The target is RNA polymerase subunit sigma-70 from Paenibacillaceae.

Target sequence: MDKKQLAAAAVKGDEEAFLQIMNDERQKMMRVAYAYLRNEADALEAIQETVCRAWLKRKTLRQPQYVTTWLIRILIHVCADELKRRKRSAALSEDDGKNSFNQDDIASAAERIDMAKAISRLEKPYKDVILLKYYEDMTITDIAEVLQRPDGTVRTWLNKALVQLRKHFNRLGGRGRQDG

Starting minibinder: QFTEEEIEAIEAERDALYDEYREIFENDMGIDLSGFEFDFDFDFDPDNPNDFEFDFDSFDPNDPEGLQALFAWLMKSEYAEILYEYYQEQQEQ

Modelled complex:
């Protein structure tokens, strides 16, 4: 199945097609992420975040033939967000604890991912924020108004939801939960 | 063939994306794009809209010209995608 056909299937929710694309594009993502972050472990973390966001935003890929461009677009924003976090952390702290991230690769094509099930397992405030942000394309401020919560709370819930979804991808690598 | 209104809308979307990505590449990557010109002069072909390949295998992230080429490829591909989306909207009317 060619890349365009895989992308079209992924947009429709085919998780195996989606994972095949992520695996096929992995080296491209690594080269670009490394260009931004200049650190292999940070680049791998950025790729994991990109995979998660790409799944959640798959319906924004309106033209499947542009899947590589669309994926690189998401990755660049992930890397930019990380660089902004570094600038804030450098201003506030002399102790840099950035190396706590465990590696993980994009789940192999032999593994099946049930993203709908992963989202359904999220606790209600995290599930609601993910759905409103990525399926309804709402801003943080709009979500905060709908949920009657401060913007900062919604932002925290979104980050926690993404962390839990990334753990789902990592767990499909056949590894039991580590101390964590 | 696009109307004048469609051309203005297409160019506005292109310019907004250009501003966004130029800020990222210049502010976060340190690449000077002020004198950079990229070639948007290509034949739009709705039957073959994915003509713009980038050689990721030979891409050197330590080479500023490589990063400029990545930026150019991204912008050209985004522009082609915008054109194709407007073409499809025409066909659906």
């Amino acid at each position: 199945m060619d890349k365009k056909q895989l992308a079209a299937a992924a947009v429709k929710g085919d998780e195996e097609a989606f994972l095949q694309i992520m695996n096929d594009e992995r080296q491209k993502m690594m080269r670009v992420a490394y260009a931004y972050l200049r650190n292999e472990a940070d680049a791998l973390e950025a790729i994991q975040e990109t995979v998660c966001r790409a799944w959640l935003k798959r319906k924004t890929l309106r033209q499947p033939q542009y899947v590589t461009t669309w994926l690189i677009r998401i990755l660049i924003h992930v890397c930019a967000d990380e660089l902004k976090r570094r600038k804030r952390s450098a201003a506030l702290s002399e102790d840099d604890g950035k190396n706590s991230f465990n590696q993980d690769d994009i789940a192999s094509a032999a593994e099946r991912i049930d993203m709908a099930k992963a989202i359904s397992r999220l606790e209600k405030p995290y599930k609601d924020v993910i759905l409103l942000k990525y399926y309804e394309d709402m801003t943080i401020t709009d979500i905060a108004e709908v949920l009657q919560r401060p913007d900062g709370t919604v932002r925290t819930w979104l980050n926690k939801a993404l962390v839990q979804l990334r753990k789902h991808f990592n767990r499909l690598g056949g590894r039991g939960r580590q101390d964590g | 063939q696009f109307t004048e209104e469609e051309i203005e809308a297409i160019e506005a979307e292109r310019d907004a994306l250009y501003d966004e990505y130029r800020e990222i590449f210049e502010n976060d990557m340190g690449i000077d794009l002020s004198g950079f010109e990229f070639d948007f002069d290509f034949d739009f072909d709705p039957d073959n809209p994915n003509d713009f390949e980038f050689d990721f295998d030979s891409f050197d992230p330590n080479d500023p010209e490589g990063l400029q080429a990545l930026f150019a490829w991204l912008m050209k591909s985004e522009y082609a995608e915008i054109l194709y989306e407007y073409y499809q909207e025409q066909q659906e009317q």

Every structure and binding outcome here is a prediction from a computer model, not a measurement.

Do the binder swaps Leu74Val, Tyr84Trp and Glu85Lys make it less effective? Yes, predicted binding is weaker, so the starting design remains the parent sequence, the one each variant builds on. In the binder's second helix, Lys85 loses glutamate's salt bridge to target Arg62, position 84 moves from target Gln63 to Arg62, and Val74 meets target Ile76. Reversing the charge may hurt, but the whole binder also shifts.

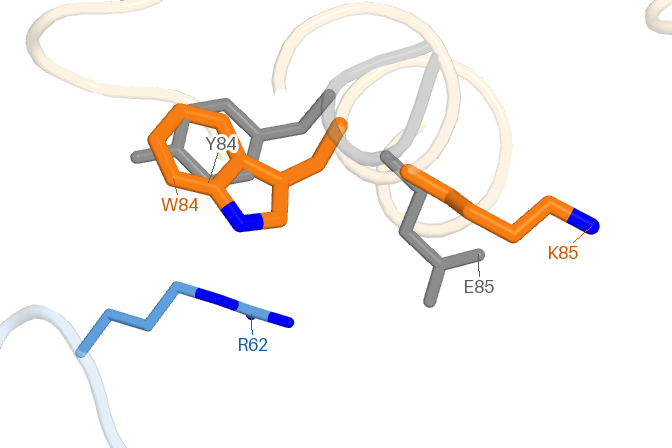
Tyr84Trp and Glu85Lys near target Arg62, with the old binder overlaid on the new pose, old side chains gray, new ones orange and target residues blue. Throughout, dashed lines are the polar contacts of just the one model drawn; the text goes by what most predictions agree on, which may be fewer bonds.

With Glu78Met and Glu81Met, does binding drop? No, it is predicted to climb sharply, and this variant becomes the parent sequence. Met78 still lies against target Arg73, without glutamate's salt bridge, while Met81 rests on target Tyr66 and Thr69. Flexible, nonpolar side chains may suit this patch because they avoid the cost of burying charge.

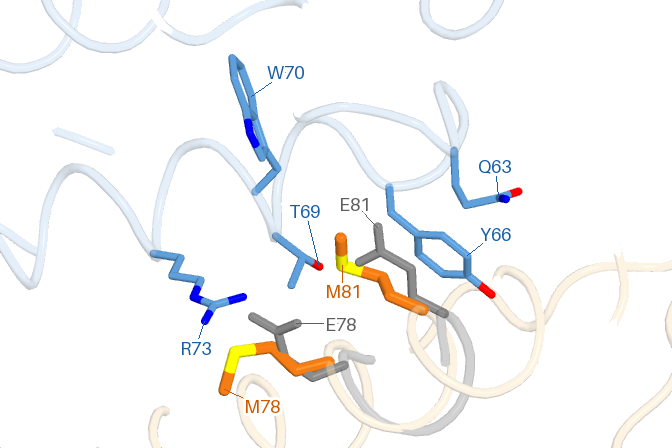
Glu78Met and Glu81Met beside target Gln63, Tyr66, Thr69, Trp70 and Arg73.

Which binds more strongly, the parent sequence or a variant with Tyr21Gln, Phe25Gln and Trp73Leu? The parent sequence, by prediction. In the first helix, Gln21 loses tyrosine's hydrogen bonds to target Arg73 and His77, though Gln25 gains one to target Tyr36. Leu73 gives up tryptophan's hold on target Thr68, Thr69 and Ile72, and the binder shifts. Removing three aromatic side chains probably costs too much packing.

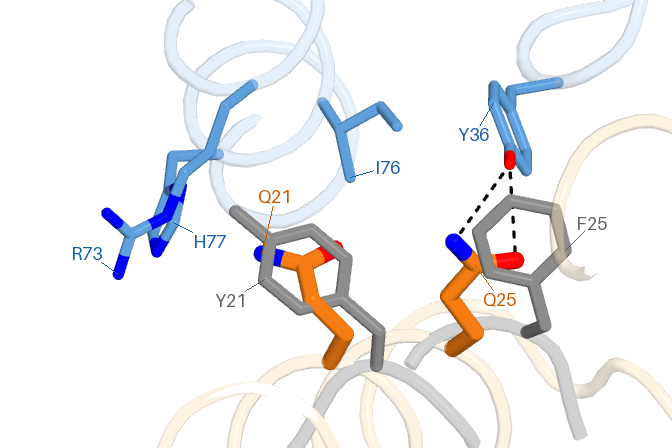
Tyr21Gln and Phe25Gln with target Tyr36, Arg73, Ile76 and His77.

Do Phe25His and Phe56Trp render the binder less effective? No, it is modeled as more effective, and both swaps carry forward. His25 keeps a ring against target Ile76 and adds packing and a hydrogen bond with target Tyr36. In the binder's loop, Trp56 retains phenylalanine's contacts with target Lys28, Arg31, Val32 and Ile72, but not Thr68. Either swap could be responsible.

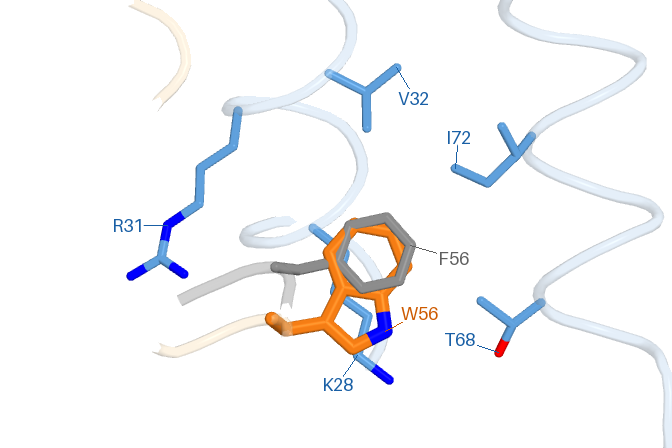
Phe56Trp among target Lys28, Arg31, Val32, Thr68 and Ile72.

Does binding fall with Asp28Trp, Leu67Met and Trp73His? Yes, predicted binding falls steeply. Trp28 spreads from target Lys84 onto Leu83 and Lys87, but Met67 loses leucine's contact with target Tyr36, and His73 finds no lasting partner. As with leucine there, histidine may be too small to fill tryptophan's place.

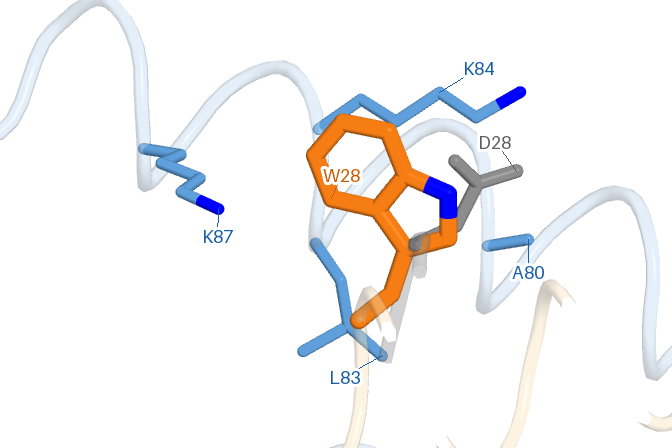
Asp28Trp near target Ala80, Leu83, Lys84 and Lys87.

How does a variant with Trp56Phe and Leu74Asp rank against the parent sequence? The parent is expected to bind more strongly. Phe56 no longer reaches target Ile72, and binder Tyr21 loses its hydrogen bonds to the target. Asp74 only grazes the surface, but a charge near the target's nonpolar Ile72 and Ile76 is plausibly costly.

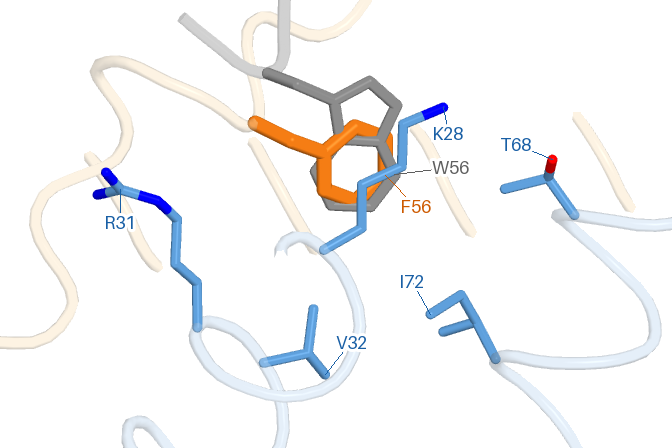
Trp56Phe with target Lys28, Arg31, Val32, Thr68 and Ile72.

Is the binder less effective with Asn50His and Asn62Ser? No, it is predicted to be about equally effective, and the parent sequence stays. Position 50 trades a hydrogen bond to the backbone of target Gln65 for contact with Tyr66, while Ser62 loses the hydrogen bond to target Arg38. Neither loop asparagine seems essential.

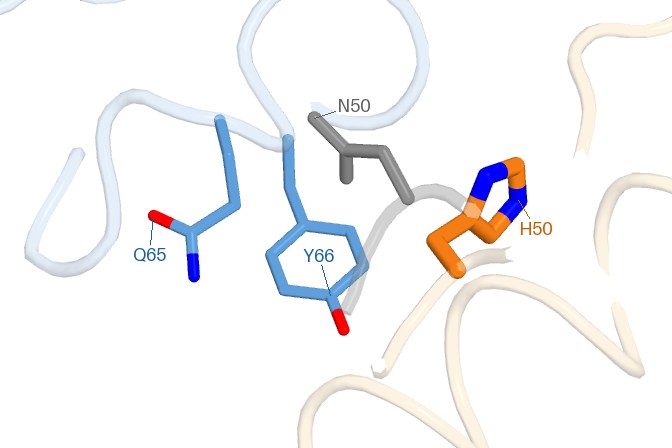
Asn50His beside target Gln65 and Tyr66.

Take Pro61Ser, Asn62Asp and Met78Phe: does binding drop? Yes, it drops in the model. Asp62 forms a salt bridge with target Arg38 and Phe78 adds contact with target Thr69, but Ser61 loses proline's packing against target Tyr34. Proline's rigid ring may also help shape the loop, though this variant cannot isolate that effect.

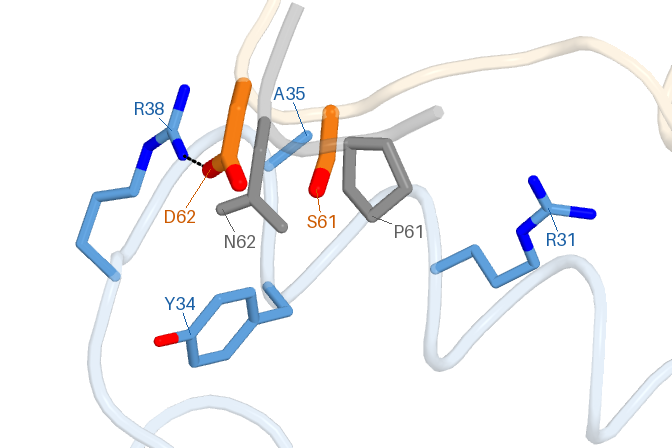
Pro61Ser and Asn62Asp near target Arg31, Tyr34, Ala35 and Arg38.

Which is stronger, a variant with Asp28Phe and Asn50Pro or the parent sequence? The prediction favors the parent. Pro50 exchanges contact with target Gln65 for a backbone hydrogen bond to Tyr66. Phe28 reaches target Leu83 and Lys87, as tryptophan did, and in both variants binder Met29 leaves target Ala80 and binder Ile31 leaves target Tyr36. A bulky ring here may unseat its neighbors.

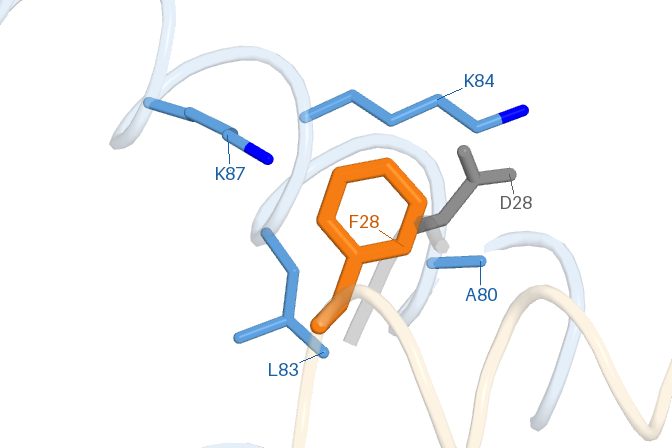
Asp28Phe with target Ala80, Leu83, Lys84 and Lys87.

Do Asn50Phe, Trp56Phe and Met78Asn weaken the binder? No, computed binding is about equal, and the parent sequence is kept. Phe50 leans on target Tyr66, Phe56 touches target Thr68 instead of Ile72, and Asn78 hydrogen-bonds to target Arg73. In this combination, a smaller ring at 56 and a neutral polar group at 78 appear tolerable.

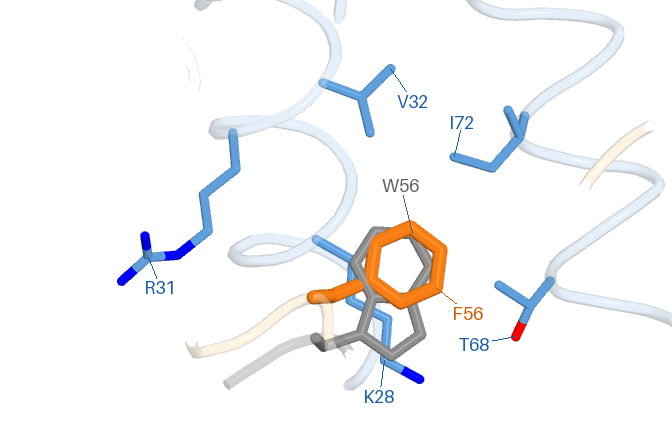
Trp56Phe amid target Lys28, Arg31, Val32, Thr68 and Ile72.

Does binding decline with Tyr21Ala, Asp57Glu and Met78Arg? Yes, the predicted decline is large. Ala21 loses tyrosine's entire grip on target Arg73, Ile76 and His77, while Arg78 puts a positive charge beside target Arg73. Lost packing and repulsion probably both contribute. Position 57 only brushes target Arg31 in either form.

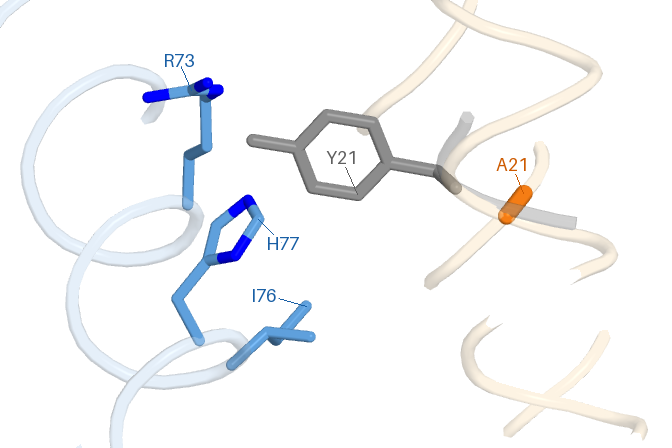
Tyr21Ala opposite target Arg73, Ile76 and His77.

Set Tyr21Phe with Leu74Tyr against the parent sequence: which binds better? Neither; the predictions look equivalent, so the parent stays. Lacking a hydroxyl, Phe21 loses the hydrogen bonds and nearly all contact. Tyr74, however, settles against target Thr69, Ile72, Arg73 and Ile76, which leucine only skimmed. That gain may offset the loss.

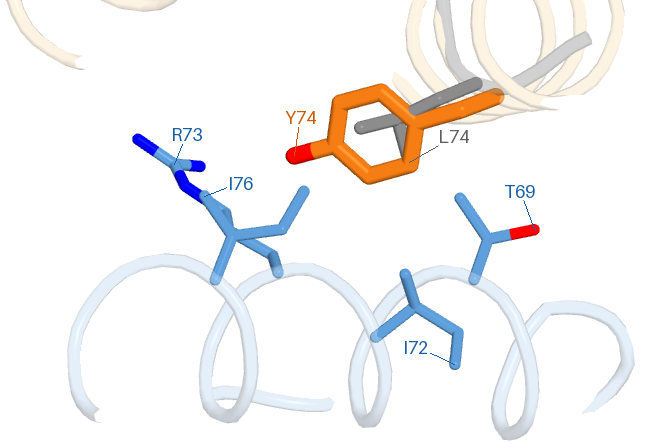
Leu74Tyr with target Thr69, Ile72, Arg73 and Ile76.

Do Met29Leu, Phe52Asp and Leu70Phe leave the binder less effective? No, it is predicted to be more effective, making this the new parent sequence. Phe70 extends from target Val32 to Ile72, plausibly covering that nonpolar patch better. Leu29 keeps target Tyr36, Cys79 and Ala80 but releases Ile76 and Leu83. Loop position 52 has no stable target partner before or after, so contacts cannot explain any part it plays.

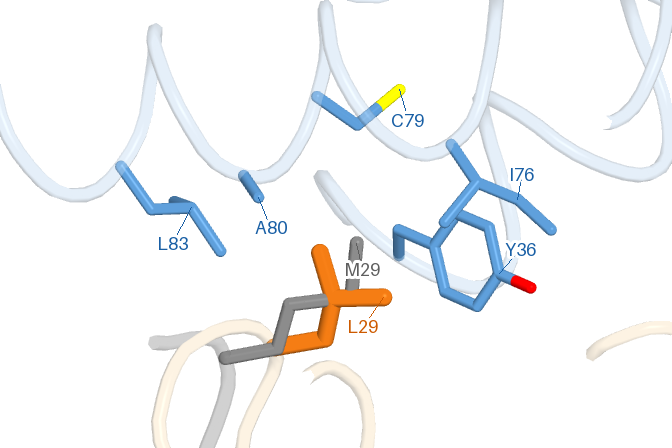
Met29Leu among target Tyr36, Ile76, Cys79, Ala80 and Leu83.

With Tyr21Glu, Leu29Ile and Met78Trp, does binding fall? Yes, modeled binding falls. Glu21 gains a salt bridge to target Arg73 but loses tyrosine's packing on that residue and Ile76. Ile29 exchanges target Cys79 for Leu83, and Trp78 reaches target Thr69 as binder Met81 loses it. Charge pairing may be a poor substitute for the ring at 21.

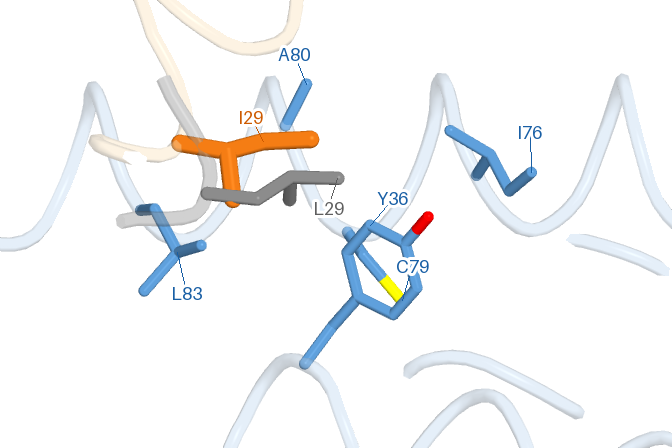
Leu29Ile near target Tyr36, Ile76, Cys79, Ala80 and Leu83.

Which holds the target better, the parent sequence or a variant with Ser77Met and Glu85Asp? They are about level in the prediction, and neither swap is kept. Met77 touches target Thr69 as serine did. Asp85 gains a salt bridge to target Arg62 and a hydrogen bond to Gln63, perhaps balanced by binder Trp73 slipping off target Thr68 and Thr69.

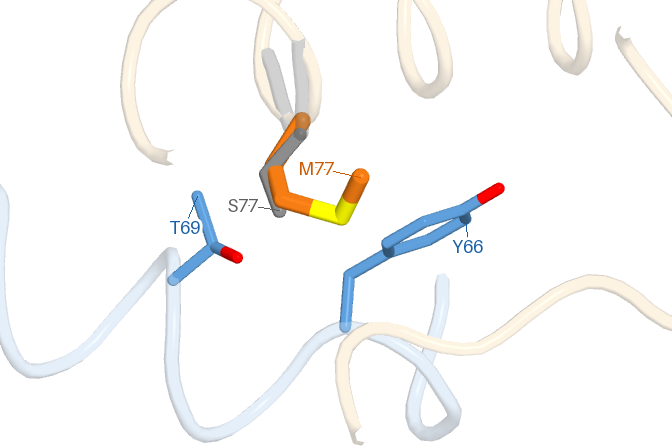
Ser77Met beside target Tyr66 and Thr69.

Do Phe59Trp and Asn62Ile make the binder less effective? No, expected binding is about the same, and the parent sequence stands. Trp59 covers target Arg31 and Val32 as phenylalanine did, adding a backbone hydrogen bond. Ile62 replaces a hydrogen bond to target Arg38 with packing there and on Tyr34, while binder Pro61 loses both partners. It looks like an even trade.

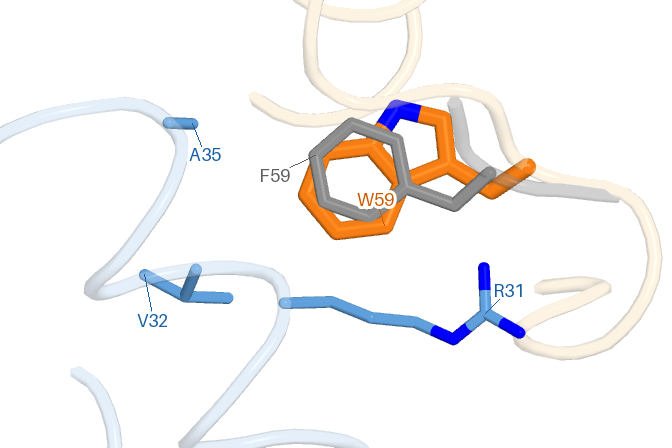
Phe59Trp with target Arg31, Val32 and Ala35.

The best design overall carries Phe25His, Met29Leu, Phe52Asp, Phe56Trp, Leu70Phe, Glu78Met and Glu81Met. It is predicted to bind far better than the start, with a confidently modeled interface.

Final sequence: QFTEEEIEAIEAERDALYDEYREIHENDLGIDLSGFEFDFDFDFDPDNPNDDEFDWDSFDPNDPEGLQAFFAWLMKSMYAMILYEYYQEQQEQ

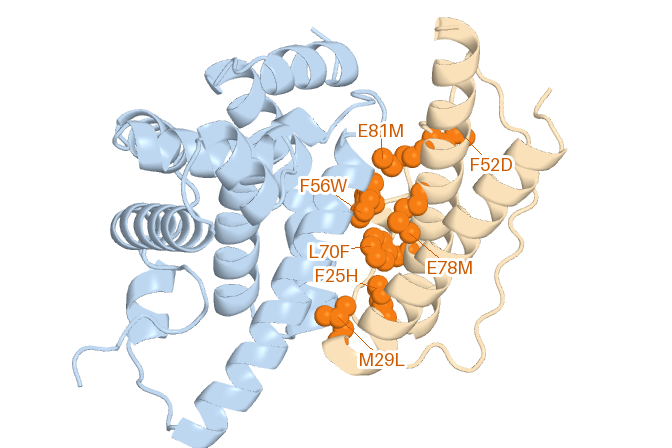
The final complex, with the target pale blue, the binder pale orange and side chains that differ from the start as orange spheres.

So what does this target want? Because swaps came in groups, each lesson is an inference. On the binder's first helix, the predictions favor rings that both pack and hydrogen-bond: Tyr21 at target Arg73 and His77, and His25 at target Tyr36, with nonpolar Leu29 alongside. In the loop, they favor aromatics at 56 and 59 over target Val32, plus Pro61, while 50 and 62 are more forgiving. On the second helix, they favor Phe70 and Trp73 around target Ile72, and uncharged side chains such as methionine at 78 and 81, facing target Arg73 and Tyr66.

The predictions argue against shrinking binder Trp73, removing the ring at 21, putting bulky aromatics at 28 or 78, and placing charge at 74 or 78. Although this surface is rich in arginine and lysine, well-fitted packing appears to count for more than extra salt bridges.